Edits to a minibinder against a nuclear transport factor 2 family protein

The target is a nuclear transport factor 2 family protein from Micrococcales.

Target sequence: MTNQSLQAWYDNYLATFNAQDLSGLEEFLAPQIYFDWGGDMEDLDGREAFFAFYRIAWQHFTERVRGTVLAADEHHIRALVENTIEVTRDWPDSPLRSYTRGEVIHLKGEMTYTLQDRKITRIA

Starting binder, an 88-residue minibinder: SKQRKAAGIYSQLRKTFRKAERGELSEAGFRTGFFFFRILIKTLRQLRAAGESLDFTLEEVEEFLRKFEALQEANQPRFARERRRKRR

A model of the two together, with the target as the first chain:
Amino acid sequence: MTNQSLQAWYDNYLATFNAQDLSGLEEFLAPQIYFDWGGDMEDLDGREAFFAFYRIAWQHFTERVRGTVLAADEHHIRALVENTIEVTRDWPDSPLRSYTRGEVIHLKGEMTYTLQDRKITRIA
Amino acid sequence: SKQRKAAGIYSQLRKTFRKAERGELSEAGFRTGFFFFRILIKTLRQLRAAGESLDFTLEEVEEFLRKFEALQEANQPRFARERRRKRR
């Protein structure tokens, strides 16, 4: 995959995520995906755990994720990621943190994606 | 499918439970575990009501949850110390 092809693929992944399209995400996420939060919440191990979390989370907030690829090859993408979270419903018992309707949270950081067979196997 | 969903969540919880047994699960990790236990139990009840089964049972998961609750309680002094250090 060329760098232009990888950027397009990554843009499509983010578009699918931003659309809250879990069925569409099966094209991008390997069944054994490991999502390393880098925080206190337990990592998500497996695509079904990933889907189960976000299916509930997106009932309480929206996410708009933008990513700029810094480096990429057929096995890795390193990107600068910006995420704007808008809390649309109170979620006081969220496993991440308590969320109150109306909060807007801006996150920025570097993320690394490990790829195998054109699917993500790890996000860190 | 609900069967695949339940199996995947169960796999995650088995790993989380092993971390808890080793004393390696954070306070936030227990919150994550309870979140997934609630989803799994609801899913298993739905599967049972539909006459479907898996390699593991609702009763086994309920027993895992009871043990997980006991592990959380046992770790409360550690969590209290960790909260005090983070406030500094």
């Amino acid at each position: 995959m060329t760098n232009q092809s990888l950027q397009a693929w990554y843009d499509n992944y983010l578009a699918t995520f931003n659309a809250q399209d879990l069925s569409g995400l099966e094209e991008f996420l390997a069944p054994q995906i490991y999502f390393d939060w880098g925080g206190d919440m337990e990592d998500l191990d497996g695509r079904e755990a990933f889907f189960a979390f976000y299916r509930i989370a997106w009932q309480h907030f929206t996410e708009r994720v933008r990513g700029t690829v810094l480096a990429a090859d057929e096995h890795h993408i390193r990107a600068l990621v910006e995420n704007t979270i808008e809390v649309t419903r109170d979620w006081p018992d969220s496993p991440l943190r308590s969320y109150t309707r109306g909060e807007v949270i801006h996150l920025k950081g570097e993320m690394t994606y490990t790829l195998q067979d054109r699917k993500i196997t790890r996000i860190a | 499918s609900k069967q695949r969903k339940a199996a995947g969540i169960y796999s995650q919880l088995r790993k989380t439970f092993r971390k808890a047994e080793r004393g390696e699960l954070s306070e936030a990790g227990f919150r994550t575990g309870f979140f997934f236990f609630r989803i799994l139990i609801k899913t298993l009840r739905q599967l049972r009501a539909a006459g479907e089964s898996l390699d593991f049972t609702l009763e086994e998961v309920e027993e895992f949850l009871r043990k997980f609750e006991a592990l959380q309680e046992a770790n409360q002094p550690r969590f209290a110390r960790e909260r005090r250090r983070k406030r500094r």

All structures and binding outcomes described here are computed predictions, not measurements.

In comparison to the starting design, the binder carrying F35I shows a large predicted loss of affinity. Phe35, in the binder's second helix, rests against the target's Phe53, Ile56, Trp91 and Pro95. With isoleucine there, the complex cannot be modelled reliably. The shorter, branched side chain probably cannot cover this hydrophobic patch as a flat ring does.

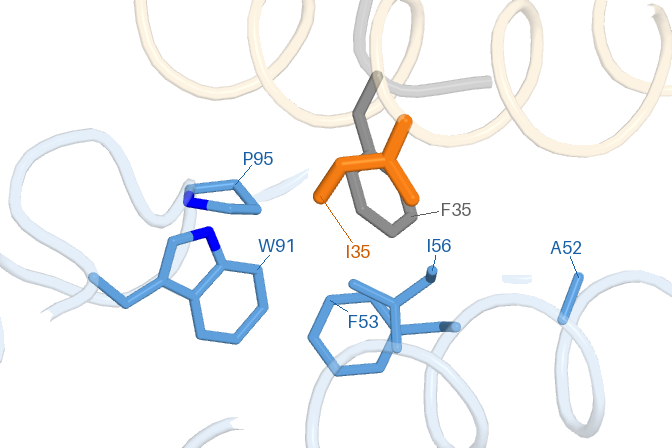
F35I beside target Ala52, Phe53, Ile56, Trp91 and Pro95, with the old side chain gray, the new one orange and target residues blue. Each close-up shows one of several predicted models, with close polar atoms joined by dashes; only those that persist from model to model count as bonds in the text.

As a result of K19V+I39L, predicted affinity falls sharply. In the current lead, still the starting design, Lys19 of the first helix forms a salt bridge with target Glu42, and Ile39 of the second lies against target Ala52 and Ile56. Valine cannot form that bridge and leucine shifts a branch point, but the variant has no dependable placement and neither edit is isolated.

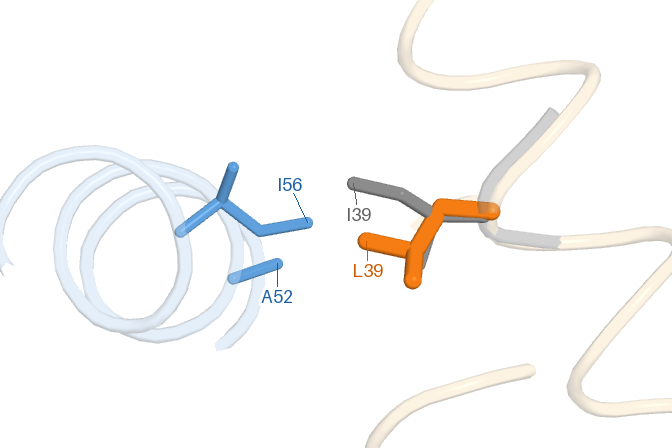
I39L, laid onto the earlier design's pose, with target Ala52 and Ile56.

With K5E+F36L, predicted binding goes down. In the binder's first helix, Glu5 turns a like-charge encounter with target Arg55 into a salt bridge. In the second, Leu36 loses the contacts Phe36 makes with target Leu44 and Ala49. Binder Gln12 picks up Leu44, but Ser26, Ala28 and Lys86 all release target Asp40. These losses may outweigh the new charge pair, although the edits cannot be separated.

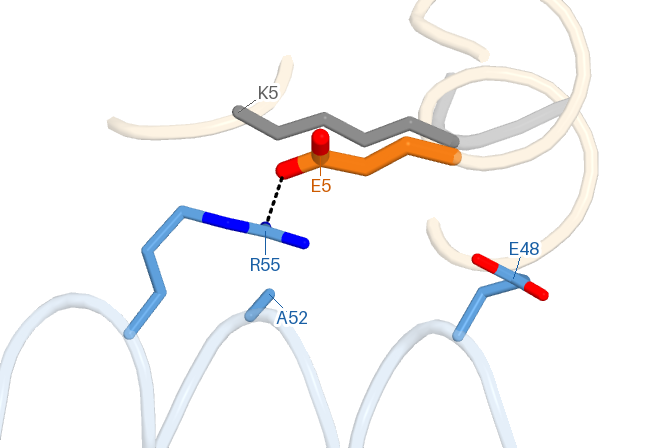
K5E with target Glu48, Ala52 and Arg55.

For variant L25F, predicted affinity is greatly decreased relative to the current lead. Leu25 sits in the loop between the binder's first two helices and only grazes target Glu42, yet phenylalanine leaves the binding mode unresolved. So slight a contact does not explain the result; the ring may disturb the loop itself.

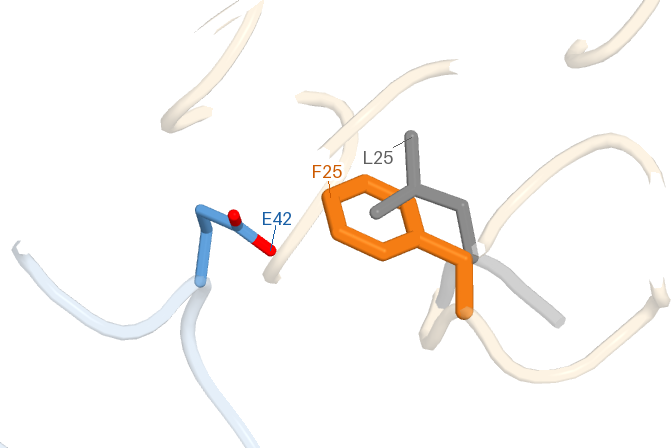
L25F with target Glu42.

Versus the current lead, T32I is predicted to bind worse. Thr32, in the binder's second helix, touches target Met41 and Glu42 and hydrogen-bonds to the Glu42 backbone. Ile32 keeps only the packing against Glu42. Binder Arg31 gains a hydrogen bond to the backbone of target Pro95, while Ala28 leaves target Asp40. The threonine hydroxyl appears to help secure this target loop.

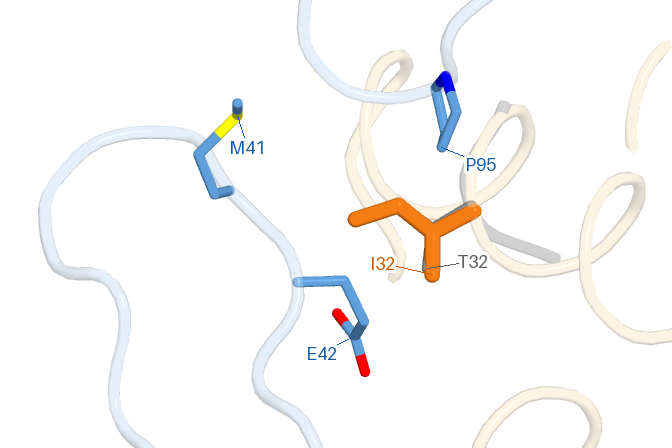
T32I with target Met41, Glu42 and Pro95.

The Q12W+A28H variant is predicted to bind far less tightly than the current lead, and its position on the target is uncertain. Gln12, in the binder's first helix, hydrogen-bonds to the backbone of target Asp43 and Asp45 and lies against Asp45 and Ala49. Ala28, in the second helix, sits against target Asp40. Both replacements add bulky rings at close contacts, so either could cause crowding.

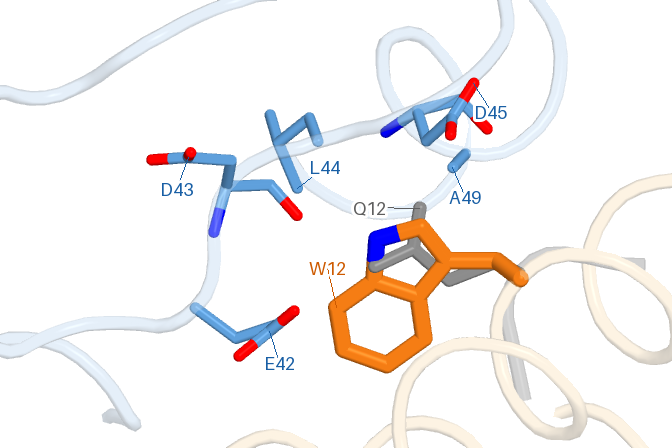
Q12W, laid onto the earlier design's pose, with target Glu42, Asp43, Leu44, Asp45 and Ala49.

In comparison to the current lead, the binder carrying K15N shows a loss of predicted affinity. Lys15, in the first helix, lies along target Asp45 and forms a salt bridge with it. Asn15 offers only a hydrogen bond to the same residue. A short, neutral amide seems an incomplete substitute for lysine's reach and charge.

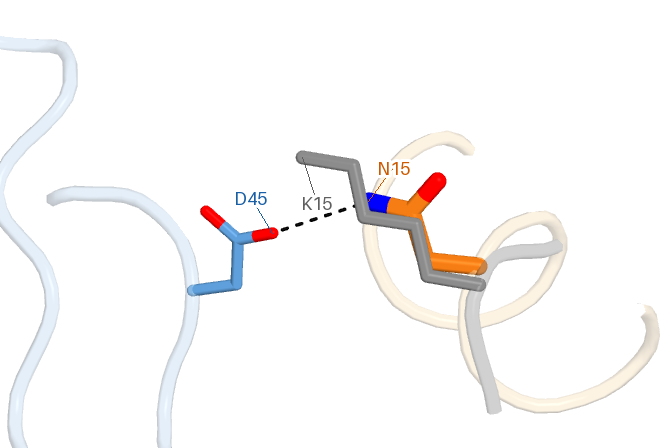
K15N with target Asp45.

As a result of F35V, much of the predicted affinity is lost, and no credible arrangement of the complex emerges. Valine is hydrophobic but even smaller than isoleucine. It probably leaves open the space that binder Phe35 fills among target Phe53, Ile56, Trp91 and Pro95.

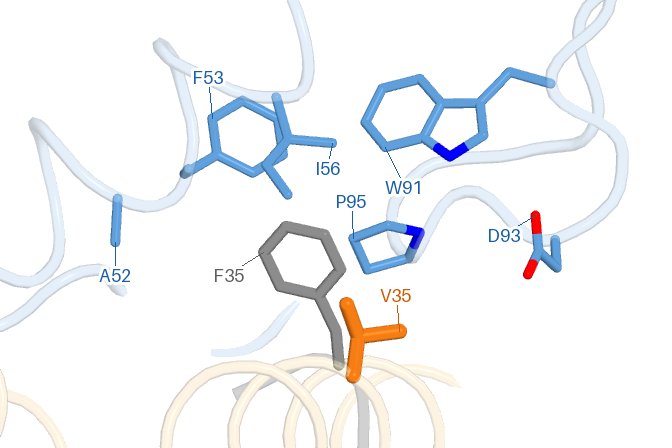
F35V, laid onto the earlier design's pose, with target Ala52, Phe53, Ile56, Trp91, Asp93 and Pro95.

With L25K+F35Y, predicted binding goes down steeply, and the binder cannot be placed with confidence. Tyrosine preserves the ring at binder position 35 but brings a hydroxyl to a hydrophobic patch, while lysine puts a charge in the binder's loop near target Glu42. Since an edit to Leu25 alone can be very costly, the loss cannot be assigned to tyrosine.

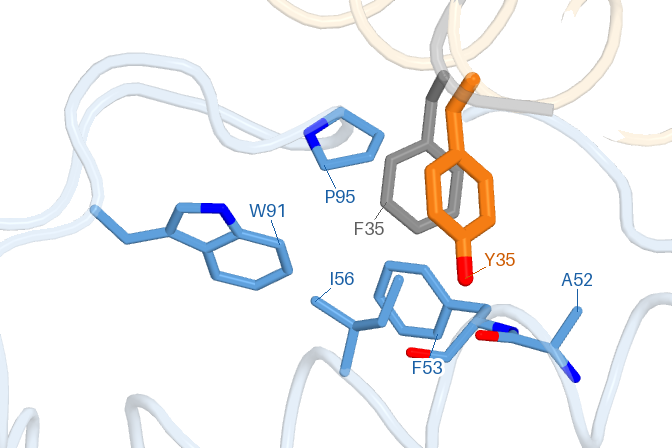
F35Y with target Ala52, Phe53, Ile56, Trp91 and Pro95.

For variant L25E+F36Y, predicted affinity is far below that of the current lead, with no trustworthy model of the complex. Binder Glu25 would bring a negative charge near target Glu42, and Tyr36 would add a hydroxyl where Phe36 meets the nonpolar Leu44 and Ala49 of the target. Either mismatch could contribute.

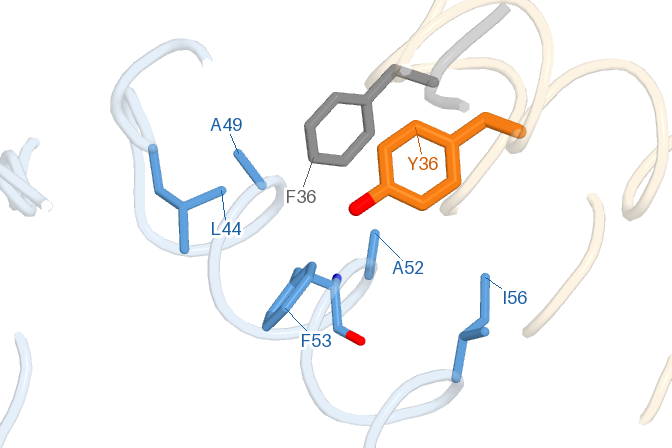
F36Y with target Leu44, Ala49, Ala52, Phe53 and Ile56.

Versus the current lead, I39V is predicted to bind more weakly. Binder Ile39 rests on Ala52 and Ile56 of a target helix, whereas valine, one carbon shorter, hardly reaches them. Binder Phe35 gains contact with Ala52 as Ile9 loses it. The extra carbon appears to keep the helices snugly fitted.

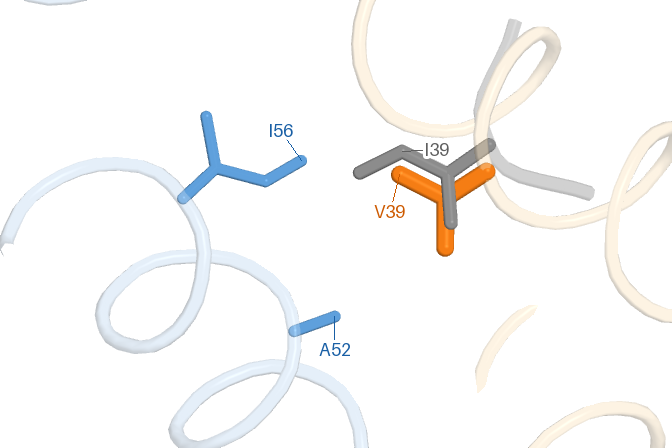
I39V with target Ala52 and Ile56.

The Q12I+L25F variant is predicted to bind much less tightly than the current lead and has no well-defined binding mode. Isoleucine cannot make the side-chain hydrogen bonds from binder Gln12 to the backbone of target Asp43 and Asp45. However, L25F causes a large predicted loss by itself, so this trial says little about position 12.

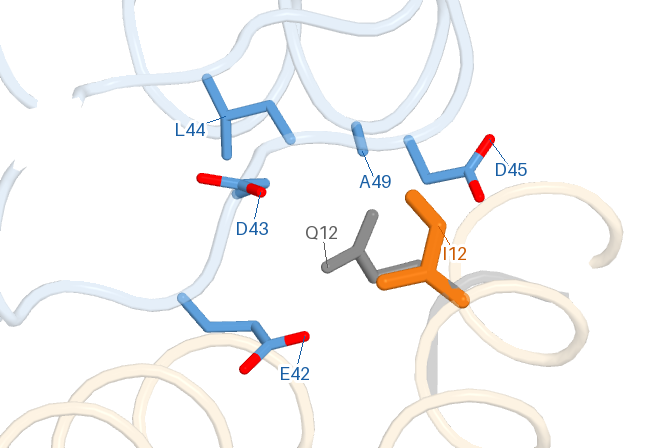
Q12I, laid onto the earlier design's pose, with target Glu42, Asp43, Leu44, Asp45 and Ala49.

In comparison to the current lead, the binder carrying L25N+S26E shows a large drop in predicted affinity, and its placement is unreliable. Both edits lie in the binder's loop, where Ser26 hydrogen-bonds to the backbone of target Asp40. Glutamate removes that hydroxyl and faces an acidic stretch, while asparagine replaces the nonpolar Leu25. Their individual effects are unknown.

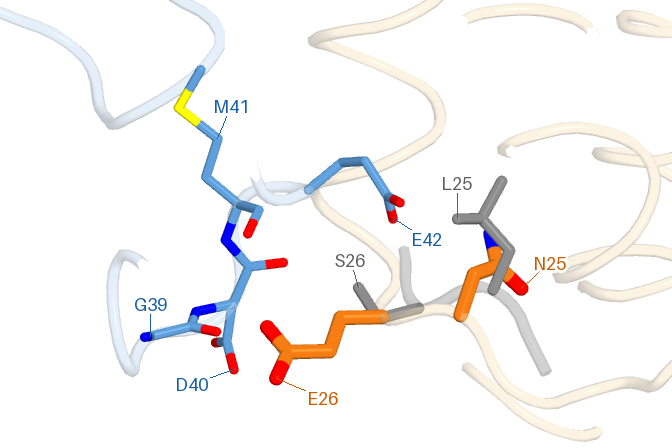
S26E and L25N, laid onto the earlier design's pose, with target Gly39, Asp40, Met41 and Glu42.

As a result of F35T, predicted affinity falls heavily, and the modelling gives no convincing complex. Threonine is small and partly polar, a poor match for target Phe53, Ile56, Trp91 and Pro95. Together with the isoleucine and valine results, this suggests that binder position 35 needs a broad nonpolar surface.

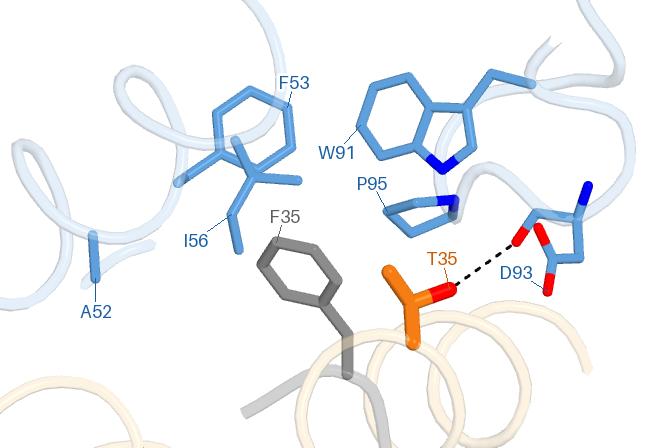
F35T with target Ala52, Phe53, Ile56, Trp91, Asp93 and Pro95.

With Q12R, predicted binding goes down sharply, leaving the binder's position undetermined. A positive charge might seem suited to target Asp43 and Asp45, but binder Gln12 hydrogen-bonds to their backbone. The site probably depends on the length and geometry of the glutamine amide, which the larger arginine cannot reproduce.

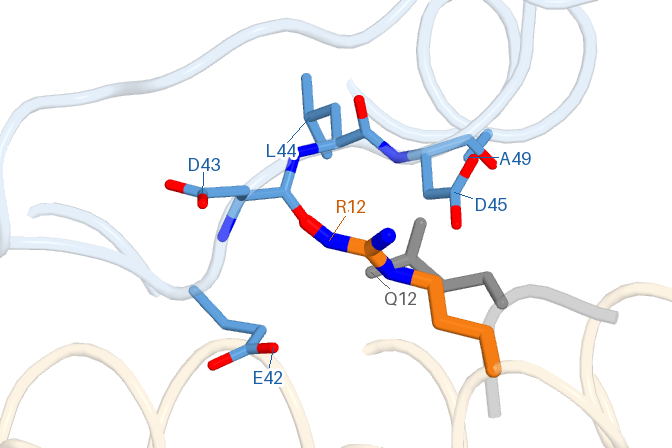
Q12R with target Glu42, Asp43, Leu44, Asp45 and Ala49.

For variant K5S, predicted affinity is increased relative to the current lead. Lys5, in the binder's first helix, holds a positive charge close to target Arg55. The small, neutral Ser5 only brushes Arg55 and Glu48, so the gain probably comes from relieving repulsion. K5E removes the same repulsion, but its accompanying F36L may mask any benefit. K5S is carried forward as the current lead.

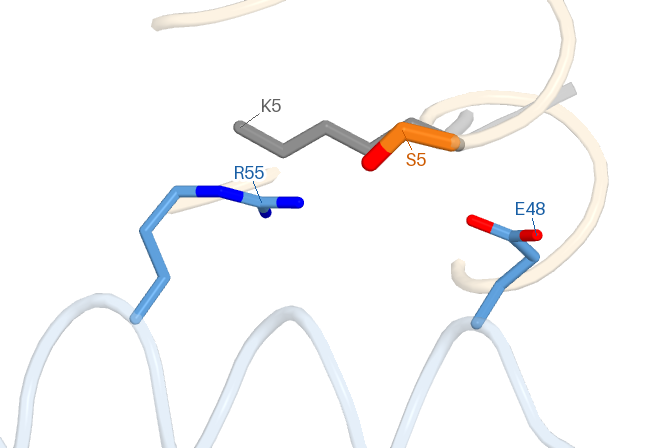
K5S with target Glu48 and Arg55.

Versus the current lead, K15Y+L25R is predicted to bind far worse. Binder Tyr15 gives up the salt bridge with target Asp45 and hydrogen-bonds to target Tyr34, while Arg25 gains packing and a salt bridge with target Glu42. Binder Thr32 gains contact with target Met41, and Phe36 loses contact with target Ala52. Losing the Asp45 bridge fits the K15N result, but these contacts do not fully explain so large a drop.

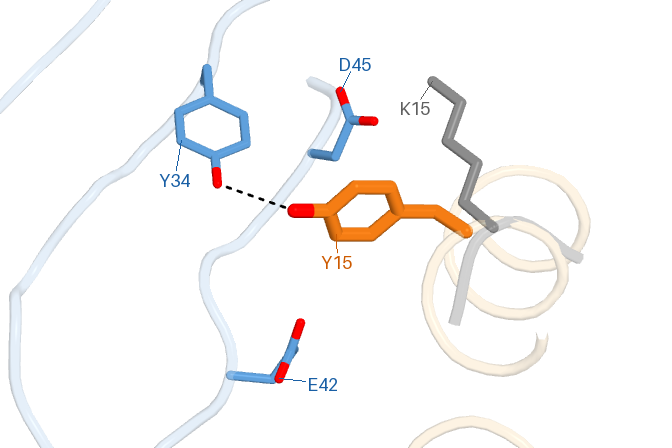
K15Y with target Tyr34, Glu42 and Asp45.

The S11R+T16I variant is predicted to bind more tightly than the current lead. Both edits lie in the binder's first helix. Position 11 makes no lasting target contact before or after, whereas Ile16 reaches target Glu42, which Thr16 does not. Binder Leu25 also settles against Glu42, and Thr32 against target Met41. Closer packing around this target loop may explain the gain, although neither edit is tested alone. Both join K5S in the current lead.

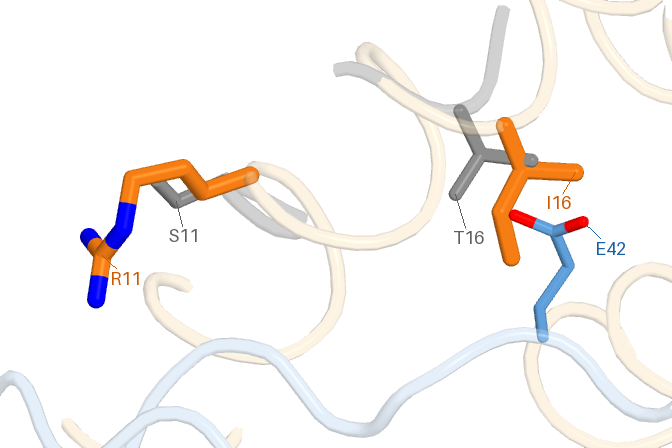
T16I and S11R with target Glu42.

In comparison to the current lead, the binder carrying Q46E+K86R shows essentially no change in predicted affinity. Binder position 46, in the second helix, has no persistent target contact with either side chain. In the third helix, Arg86 does not maintain the salt bridge between Lys86 and target Asp40. That bridge may contribute little, unless Q46E offsets its loss. Neither edit is carried forward.

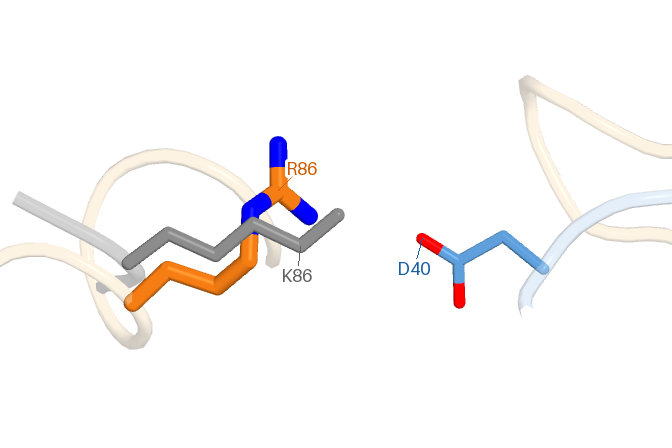
K86R with target Asp40.

The best design overall is K5S+S11R+T16I, which is predicted to bind far better than the starting design and has a confidently modelled interface.

Final sequence: SKQRSAAGIYRQLRKIFRKAERGELSEAGFRTGFFFFRILIKTLRQLRAAGESLDFTLEEVEEFLRKFEALQEANQPRFARERRRKRR

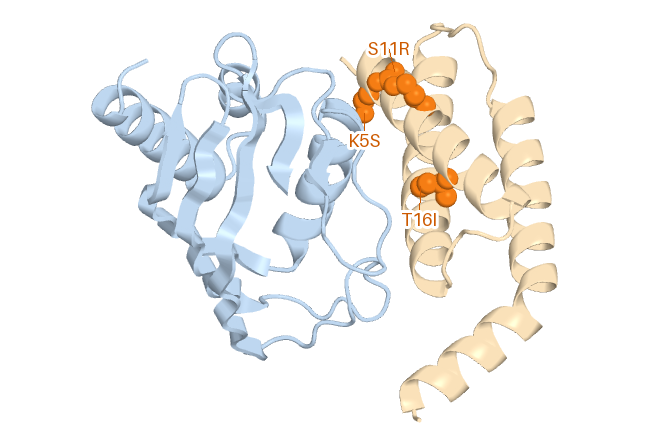
The whole final complex, with the target pale blue, the binder pale orange and the side chains that differ from the start as orange spheres.

The predictions favor a binder that covers the target's hydrophobic surface with well-fitted nonpolar side chains. Binder Phe35, against target Phe53, Ile56 and Pro95 in the final design, has the clearest support, since each smaller replacement brings a large predicted loss. Isoleucine is preferred over valine at binder position 39, where it joins Ile9 against target Ala52. Binder Phe36 covers target Leu44, Ala49 and Ala52 and appears worth retaining, although it is only changed alongside other edits.

Along the target's acidic loop from Asp40 to Asp45, the predictions favor precise backbone hydrogen bonds from binder Gln12 and Thr32 and a positive charge at position 15, opposite Asp45. With less direct evidence, they also favor Ser26 and a small residue at position 28 beside Asp40, and Lys19 and Ile16 beside Glu42. Binder Leu25 is best left in place, as every variant that replaces it fares much worse in the modelling.

Near target Arg55, the predictions favor a small, neutral residue over lysine at binder position 5. They argue against trimming the hydrophobic anchors, adding bulk at position 12, or trading backbone hydrogen bonds for charge or hydrophobicity. A new salt bridge is not enough to expect tighter binding when other parts of the interface are disturbed.